The target is an HTH asnC-type domain-containing protein from Pseudomonadota.

Target sequence: MAFELDNYDRKIIALLQSNARISYTEIGRQVHLTAPAVTERVRRLEEAEVITGYQTRVNLRALGYSFEAFINIVVDSHAALDAWAAAHAEVLALHATTGNHCALMHIGVTSPEHLQNVLMSLGKLGKTSTSMVLSSQFENRPRCHGDQLPKSS

Starting binder: GSEILDFLLELVELLAKRYGNDEFDEAADEIYQVLQEADENADDDDDFDGVSFHIRSNPDSIEISLDYNDDDDGGDDFRKIKATFTKQQ

Co-folded model of the target and the binder:
């Protein structure tokens, strides 16, 4: 049976997505639960892998990544690509995809020389097509439950 | 100029130096000139208007292509340029 989220669970998830450092006492005040009740619900959400972890958001530019790129890749060996990605901390995400390419990689880029070196290294594994990010309109938006999405007419 | 356009100009120069002779080929020079003109006309951060830049890497080459609208004469005059930088053995 799939884990069912009630309205308290949804509100707790929304608050934690907006500020993971919010206290359970403050969550309780906002959603009208006691702090122990919030604690129990968060524990269940973690055990059910609805909450899969907590991370600090960072400004990539402050870490030296002034640019970002998406790389579409066609490789013969996904194992080789996975190993390459694991060895390169600039890789933000790697997905296996359908379509004309078999993988999509998201990277942070520090300089044109850095990108050149990435293209040279990945080019040994396969063919790539790179798109530089011109701007980001939004990132890391809080997720609502999919059943709250607007329905067609 | 735009920070991303400065980045792309330097990338073209680095590729030409690494894979070309000491001179740009005609296509790489044309890409450089179009990017430089776009950079001169861009506002900071949000005006990359009318220019699409593509980078492809193959085992033996890196390919840069540029799609742009050459509207100096007031028309829709879409152009495409492609420069290929072949990896030396």
């Amino acid at each position: 049976m799939a884990f069912e989220l009630d309205n308290y669970d949804r509100k707790i998830i929304a608050l934690l997505q907006s500020n993971a450092r919010i206290s359970y006492t403050e969550i309780g005040r906002q959603v009208h639960l006691t702090a122990p009740a919030v604690t129990e619900r968060v524990r269940r959400l973690e055990e059910a892998e609805v909450i899969t972890g907590y991370q600090t958001r960072v400004n990539l530019r402050a870490l030296g990544y002034s640019f970002e790129a998406f790389i579409n890749i066609v490789v013969d060996s996904h194992a080789a690509l996975d190993a390459w990605a694991a060895a390169h901390a600039e890789v933000l995400a790697l997905h296996a995809t359908t379509g004309n390419h078999c993988a999509l990689m998201h990277i942070g880029v520090t300089s044109p020389e850095h990108l050149q070196n990435v293209l040279m290294s990945l080019g040994k594994l396969g063919k790539t097509s790179t798109s530089m990010v011109l701007s980001s309109q939004f990132e890391n938006r809080p997720r609502c439950h999919g059943d709250q999405l607007p329905k067609s007419s | 100029g735009s920070e991303i356009l400065d980045f792309l100009l330097e990338l073209v120069e680095l590729l030409a130096k690494r894979y070309g002779n000491d001179e740009f080929d005609e296509a790489a020079d044309e890409i450089y000139q179009v990017l430089q003109e776009a950079d001169e006309n861009a506002d900071d951060d949000d005006d990359f208007d009318g220019v699409s830049f593509h980078i492809r890497s193959n085992p033996d080459s890196i390919e840069i292509s540029l799609d742009y609208n050459d509207d100096d004469d007031g028309g829709d005059d879409f152009r495409k340029i492609k420069a290929t930088f072949t990896k030396q053995q």

Every structure and every effect on binding described here comes from computation rather than experiment.

The first variant tries F7->Y and I55->K in the binder, and predicted binding drops sharply. In the starting design, F7 sits on the first helix, nestled among the target's F67, V109, S111, P112, L115 and M132. I55, on the first strand, makes a backbone hydrogen bond with target T130. The variant has no reliable bound structure, but a hydroxyl and a charge may both be unwelcome near this largely nonpolar surface.

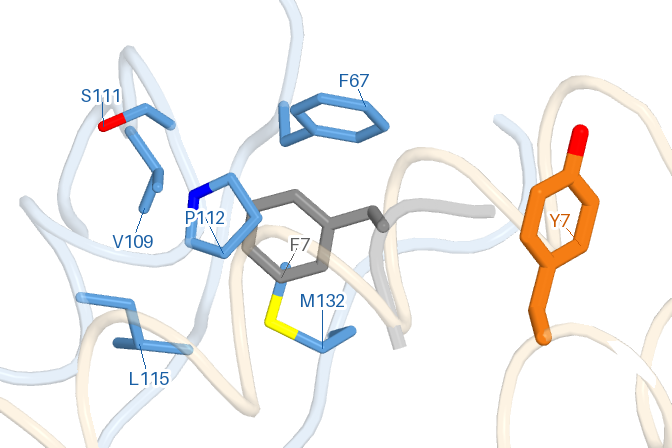
F7->Y overlaid on the earlier design's pose, with the old side chain in gray, the new one in orange, and target F67, V109, S111, P112, L115 and M132 in blue. Only one of the repeated predictions is pictured each time, with dashes for its possible hydrogen bonds; some don't hold up in repeat predictions, and the text doesn't count them.

Pairing F7->L with I55->K is predicted to make the binder far inferior to the starting design, which remains the current lead. Again it cannot be placed on the target with confidence. Leucine keeps position 7 nonpolar, so the shared lysine is a suspect, though losing the phenyl ring could hurt too.

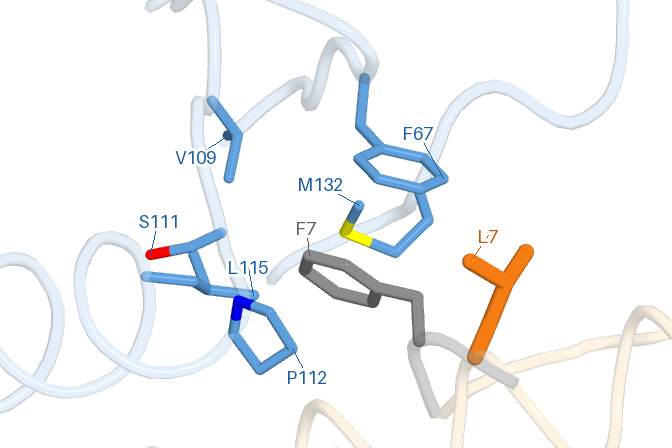
F7->L overlaid on the earlier design's pose, among target F67, V109, S111, P112, L115 and M132.

Predicted affinity for the Y19->K, S57->F variant goes down. In the lead, helix residue Y19 rests against target M120, while strand residue S57 hydrogen-bonds to target L119 and T128. The new pose is uncertain, but phenylalanine cannot replace serine's side-chain hydrogen bonding, and lysine may be a poorer partner for methionine.

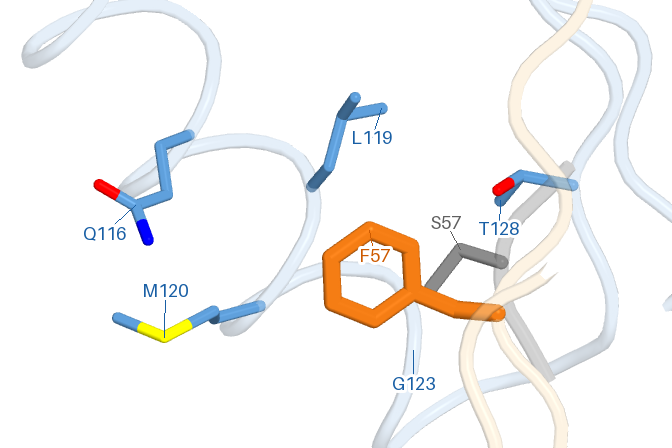
S57->F beside target Q116, L119, M120, G123 and T128.

With F7->W, L11->V and S57->Y, modelled binding drops. The lead's L11, a helical turn from F7, only grazes target P112, L115 and Q116. No dependable pose emerges to show what changes. Larger rings might crowd positions 7 and 57, but the three effects cannot be separated.

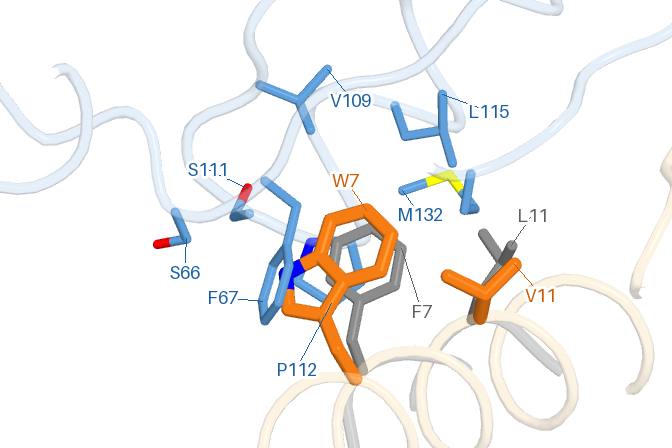
F7->W and L11->V with target S66, F67, V109, S111, P112, L115 and M132.

I55->L with R56->I is expected to leave the binder on par with the current lead. L55 keeps the backbone bond to target T130 and adds packing against it and L119. Position 56 shifts from target S129 to K127, while binder S57 loses a hydrogen bond to target T128. Gains and losses may cancel, and neither mutation is kept.

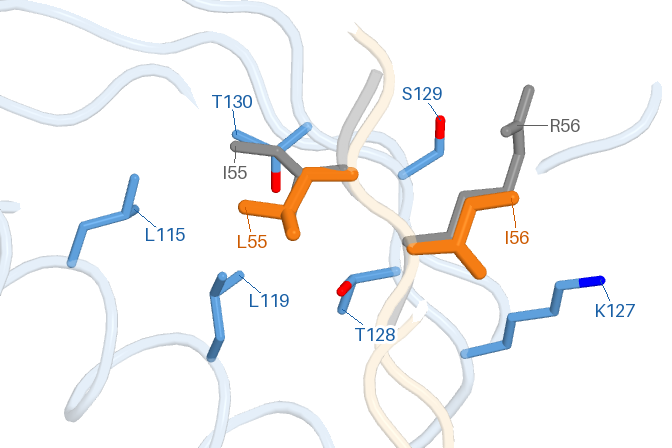
I55->L and R56->I with target L115, L119, K127, T128, S129 and T130.

For H54->V with R56->E, predicted affinity goes up, and this variant becomes the current lead. H54 has no stable contact, whereas V54 brushes target S129, T130 and S131. E56 lies against target S129 just as arginine does, and binder S57 loses a hydrogen bond to target T128. The contacts do not explain the gain, though valine's preference for strands might steady this edge of the binder.

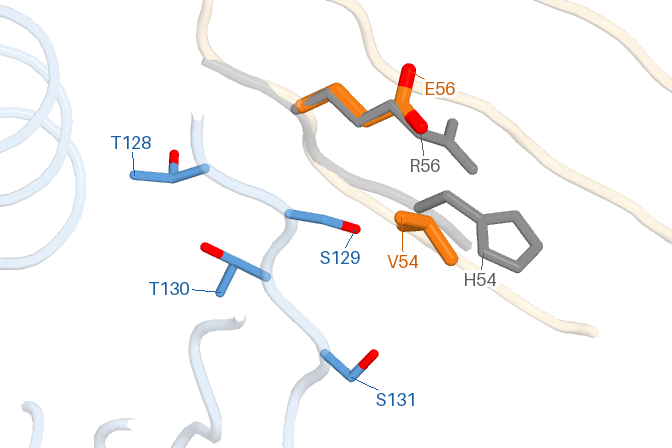
R56->E and H54->V across from target T128, S129, T130 and S131.

Next come E3->K and L14->M on the first helix, and binding falls in the model. K3 still touches target F67, but the salt bridge to target R61 is gone, a plausible cost of reversing the charge. M14 keeps leucine's contacts with target P112 and E113, trading a backbone hydrogen bond to Q116 for packing. Binder R18 also leaves target M120.

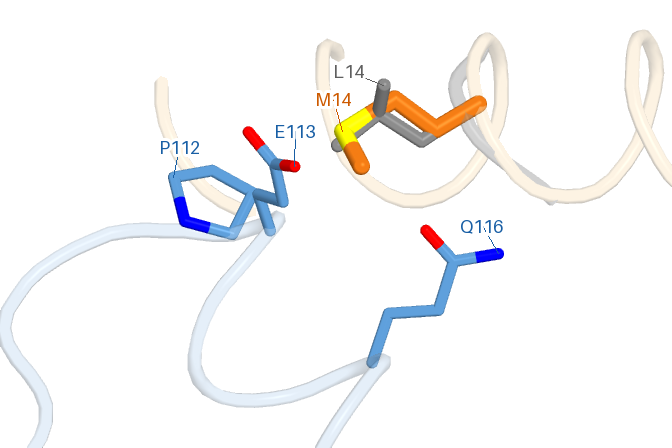
L14->M near target P112, E113 and Q116.

L15->Y with P59->N is predicted to make the binder superior to the current lead, and both are carried forward. Y15 leans on target Q116, as leucine does. In the loop after the strand, P59's contact with target K127 gives way to a backbone hydrogen bond between N59 and target G123. Binder S57 gains hydrogen bonds to target T128, and binder N58 meets K127. Replacing proline frees the backbone and supplies an amide hydrogen, which may help the loop settle, although Y15 could contribute too.

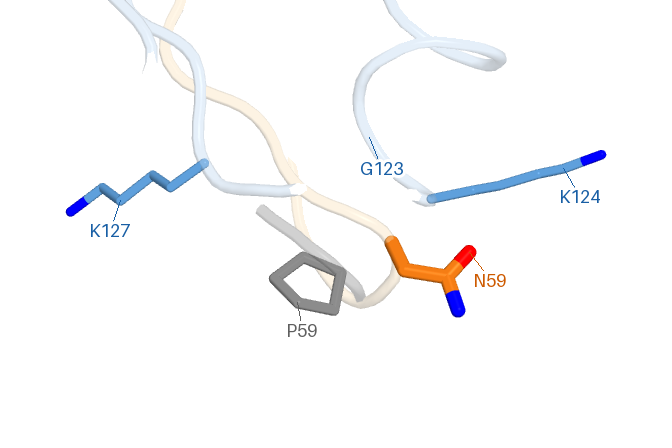
P59->N beside target G123, K124 and K127.

Computed affinity for the L11->Q, F53->S, I55->T variant goes down steeply. In the lead, L11 touches target P112, I55 touches target L119, and strand residue F53 skims target T130 and S131. The variant has no trustworthy pose. Making all three polar may weaken both the interface and the packing between the binder's own helix and strand.

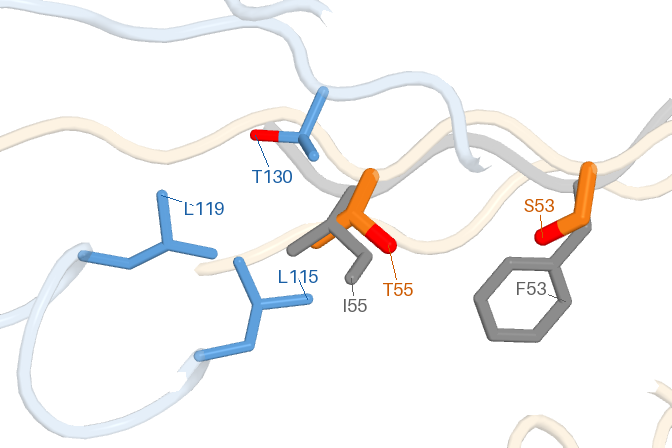
I55->T and F53->S with target L115, L119 and T130.

Combining I4->L, L11->S and E56->W sends predicted binding far down. Helix position 4 still meets target F67, M132 and L134, and position 56 still meets target S129, but S11 hardly reaches target P112. Losing nonpolar bulk at 11 is a plausible cause, though the contact changes look small for such a large drop.

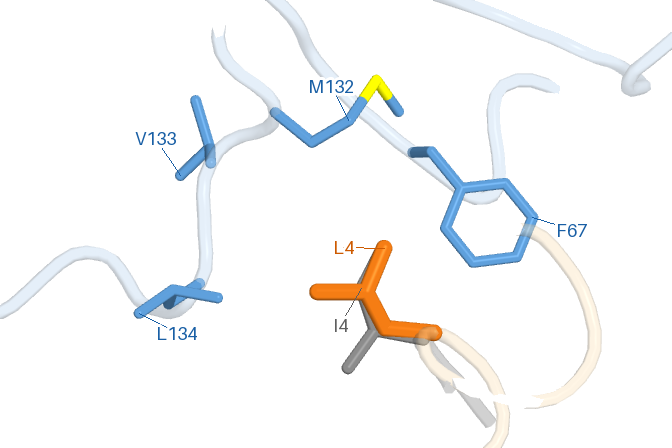
I4->L among target F67, M132, V133 and L134.

E3->M, L11->I and Y15->M are expected to leave the binder far inferior to the current lead. I11 adds target L115 to its P112 contact, and M15 stays on target Q116, but M3 cannot form the salt bridge with target R61. Binder I4 also loses target L134, and S57 loses a hydrogen bond to target T128. The missing acid at position 3 may again be part of the cost.

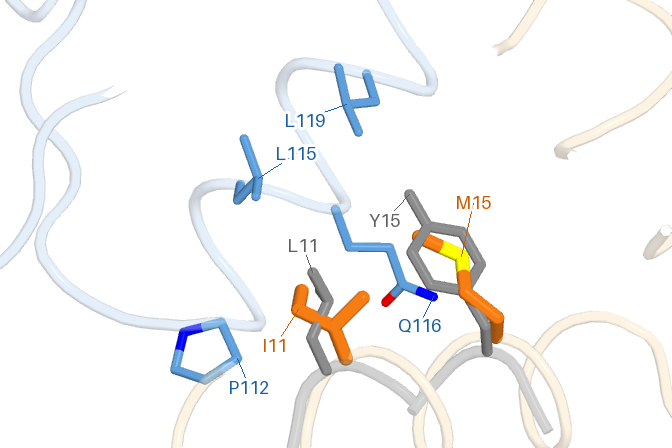
L11->I and Y15->M with target P112, L115, Q116 and L119.

Predicted affinity for the F7->S, R18->S, F53->Q variant plunges. Serine is too small to cover the target patch under F7, or probably to reach target M120 as R18 does, and glutamine removes a second aromatic ring. With no credible bound structure, lost packing is only a likely explanation.

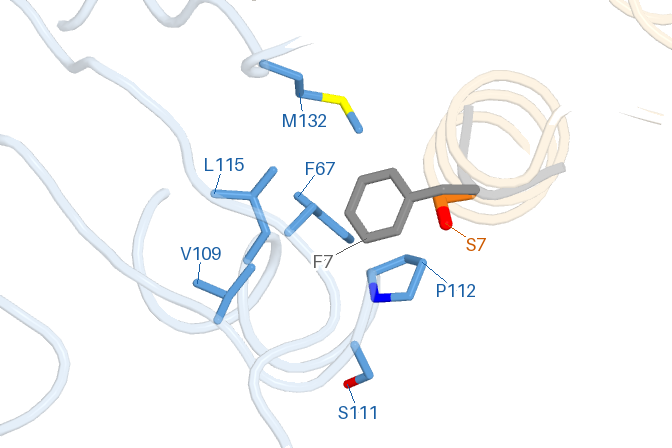
F7->S among target F67, V109, S111, P112, L115 and M132.

With A38->L, V51->L and S57->Q, modelled binding rises, making this variant the current lead. Loop residue L51 reaches target L134, which valine does not, taking over from binder F48. Q57 retains hydrogen bonding to target T128 while also lying against L119 and bonding to its backbone, a reach that seems to suit a longer polar side chain. Binder L11 gains target L115, though N59 loses its bond to target G123. Position 38, on the second helix, has no lasting target contact either way. No single mutation can take the credit.

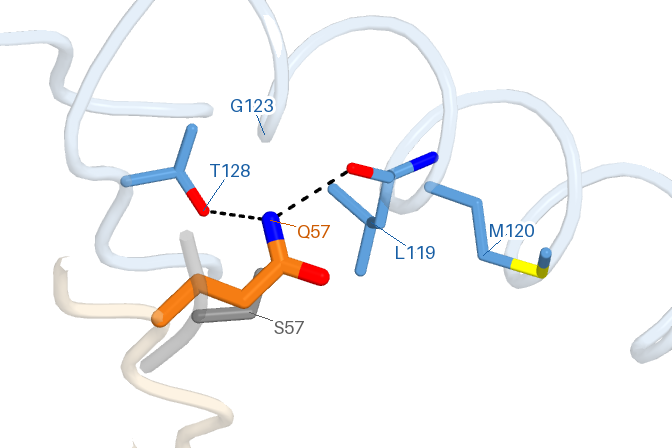
S57->Q beside target L119, M120, G123 and T128.

E10->R with Y19->F is predicted to put the binder level with the current lead. The lead's E10, on the first helix, touches target P112 and sits near the similarly charged E113. R10 turns that pairing into a salt bridge, and F19 settles more closely against target M120. Elsewhere, hydrogen bonds rearrange and binder L51 loses target L134, perhaps offsetting the gains. Neither mutation is kept.

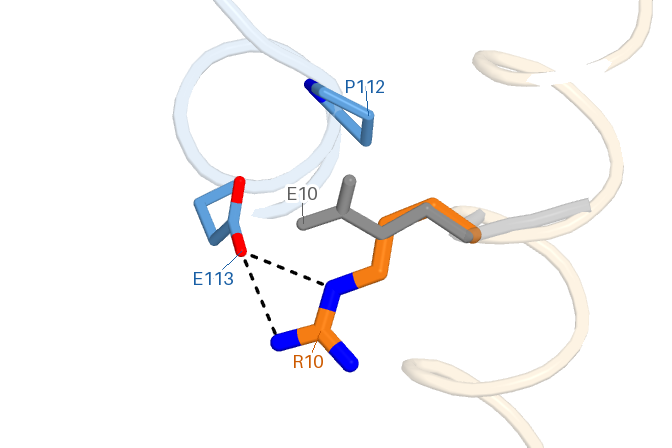
E10->R next to target P112 and E113.

Computed affinity for the E3->F, Y15->Q variant goes down. F3 gives up the salt bridge to target R61 and only skims F67, while Q15 swaps tyrosine's packing against target Q116 for a hydrogen bond. This again suggests that the acid at position 3 matters, though the loss of the ring at 15 may share the blame.

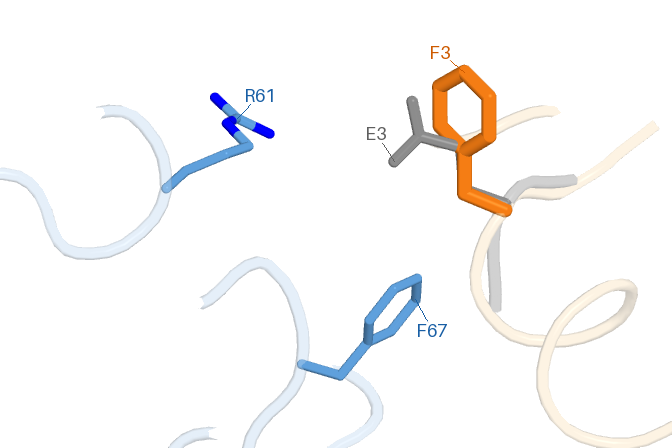
E3->F near target R61 and F67.

Introducing R18->Y and F53->Y makes binding drop sharply in the model. Y18 rests on target M120 as arginine does, and position 53 still just brushes target T130, S131 and M132. Binder L51 loses target L134, but the contacts hardly account for so large a fall. The added hydroxyl at 53 might disturb the binder's own packing.

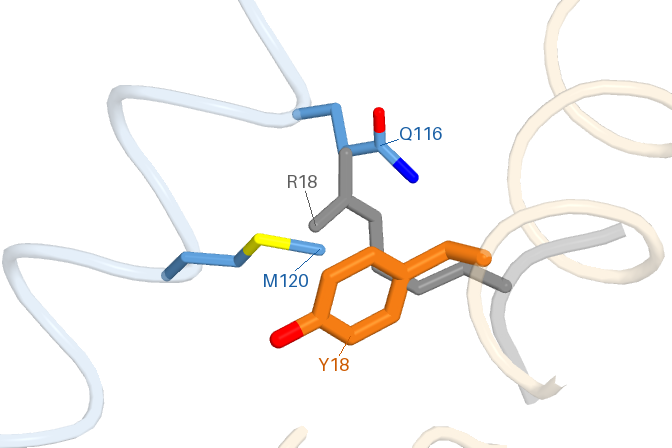
R18->Y beside target Q116 and M120.

E56->D with Q57->N is expected to leave the binder on par with the current lead, so the lead stands. Each side chain shortens by one carbon. D56 now hydrogen-bonds to target S129. N57 keeps its bonds to the backbones of target L119 and T128, but loses the packing against L119 and the side-chain bond to T128. The trade appears roughly even.

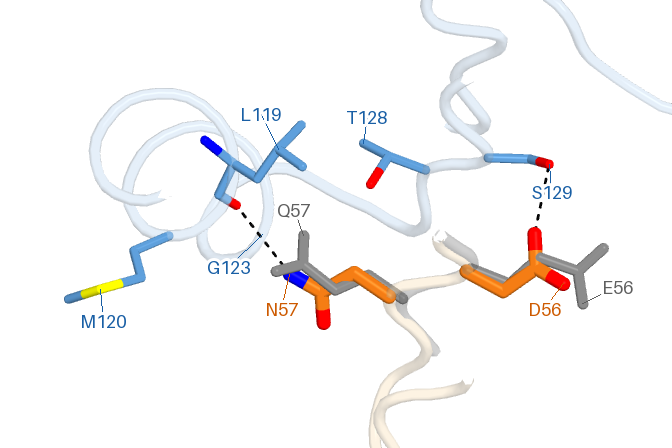
Q57->N and E56->D with target L119, M120, G123, T128 and S129.

Predicted affinity for the F7->L, N58->E variant goes down. On the strand, E58 forms a salt bridge with target K127, which asparagine only grazes. But L7 retains just target F67, P112 and M132, losing V109, S111 and L115, and binder E3 and I4 lose packing too. The new charge pair apparently cannot make up for a more loosely seated helix.

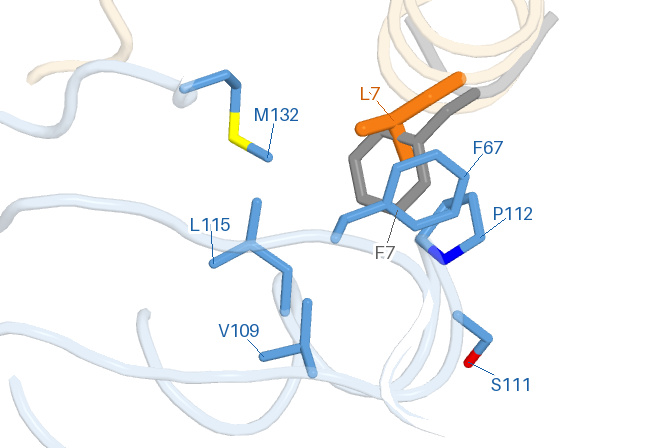
F7->L among target F67, V109, S111, P112, L115 and M132.

The best design overall carries L15->Y, A38->L, V51->L, H54->V, R56->E, S57->Q and P59->N. It is predicted to bind far better than the starting design, with a confidently modelled interface.

Final binder: GSEILDFLLELVELYAKRYGNDEFDEAADEIYQVLQELDENADDDDDFDGLSFVIEQNNDSIEISLDYNDDDDGGDDFRKIKATFTKQQ

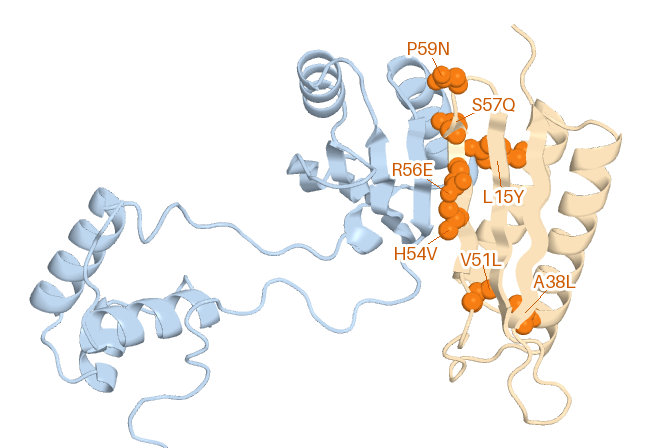
The final complex, with the target in pale blue, the binder in pale orange, and side chains that differ from the start as orange spheres.

Against this target, the predictions favor a binder with a nonpolar helix face and a strand that pairs with the backbone of target T128 and T130. The helix centers on binder F7, whose ring spans the patch around target F67, P112, L115 and M132, supported by binder I4, L8, L11 and L14. At one end, an acid at position 3 pairs with target R61. At the other, binder Y15 and R18 cover target Q116 and M120.

Along and around the strand, the models favor leucine at 51 to reach target L134, nonpolar residues at 53 to 55, and a polar hydrogen-bonding side chain at 57, where glutamine or asparagine can engage target L119 and T128. An acid at 56 and asparagine in place of proline at 59 both accompany predicted gains.

The changes to avoid appear to be replacing F7, removing the acid at 3, adding polarity at 11, 53 or 55, and putting an aromatic ring at 57. An extra salt bridge at 10 or 58 is no guarantee of better predicted binding. Since every variant changes several residues together, these preferences are inferences from patterns across variants.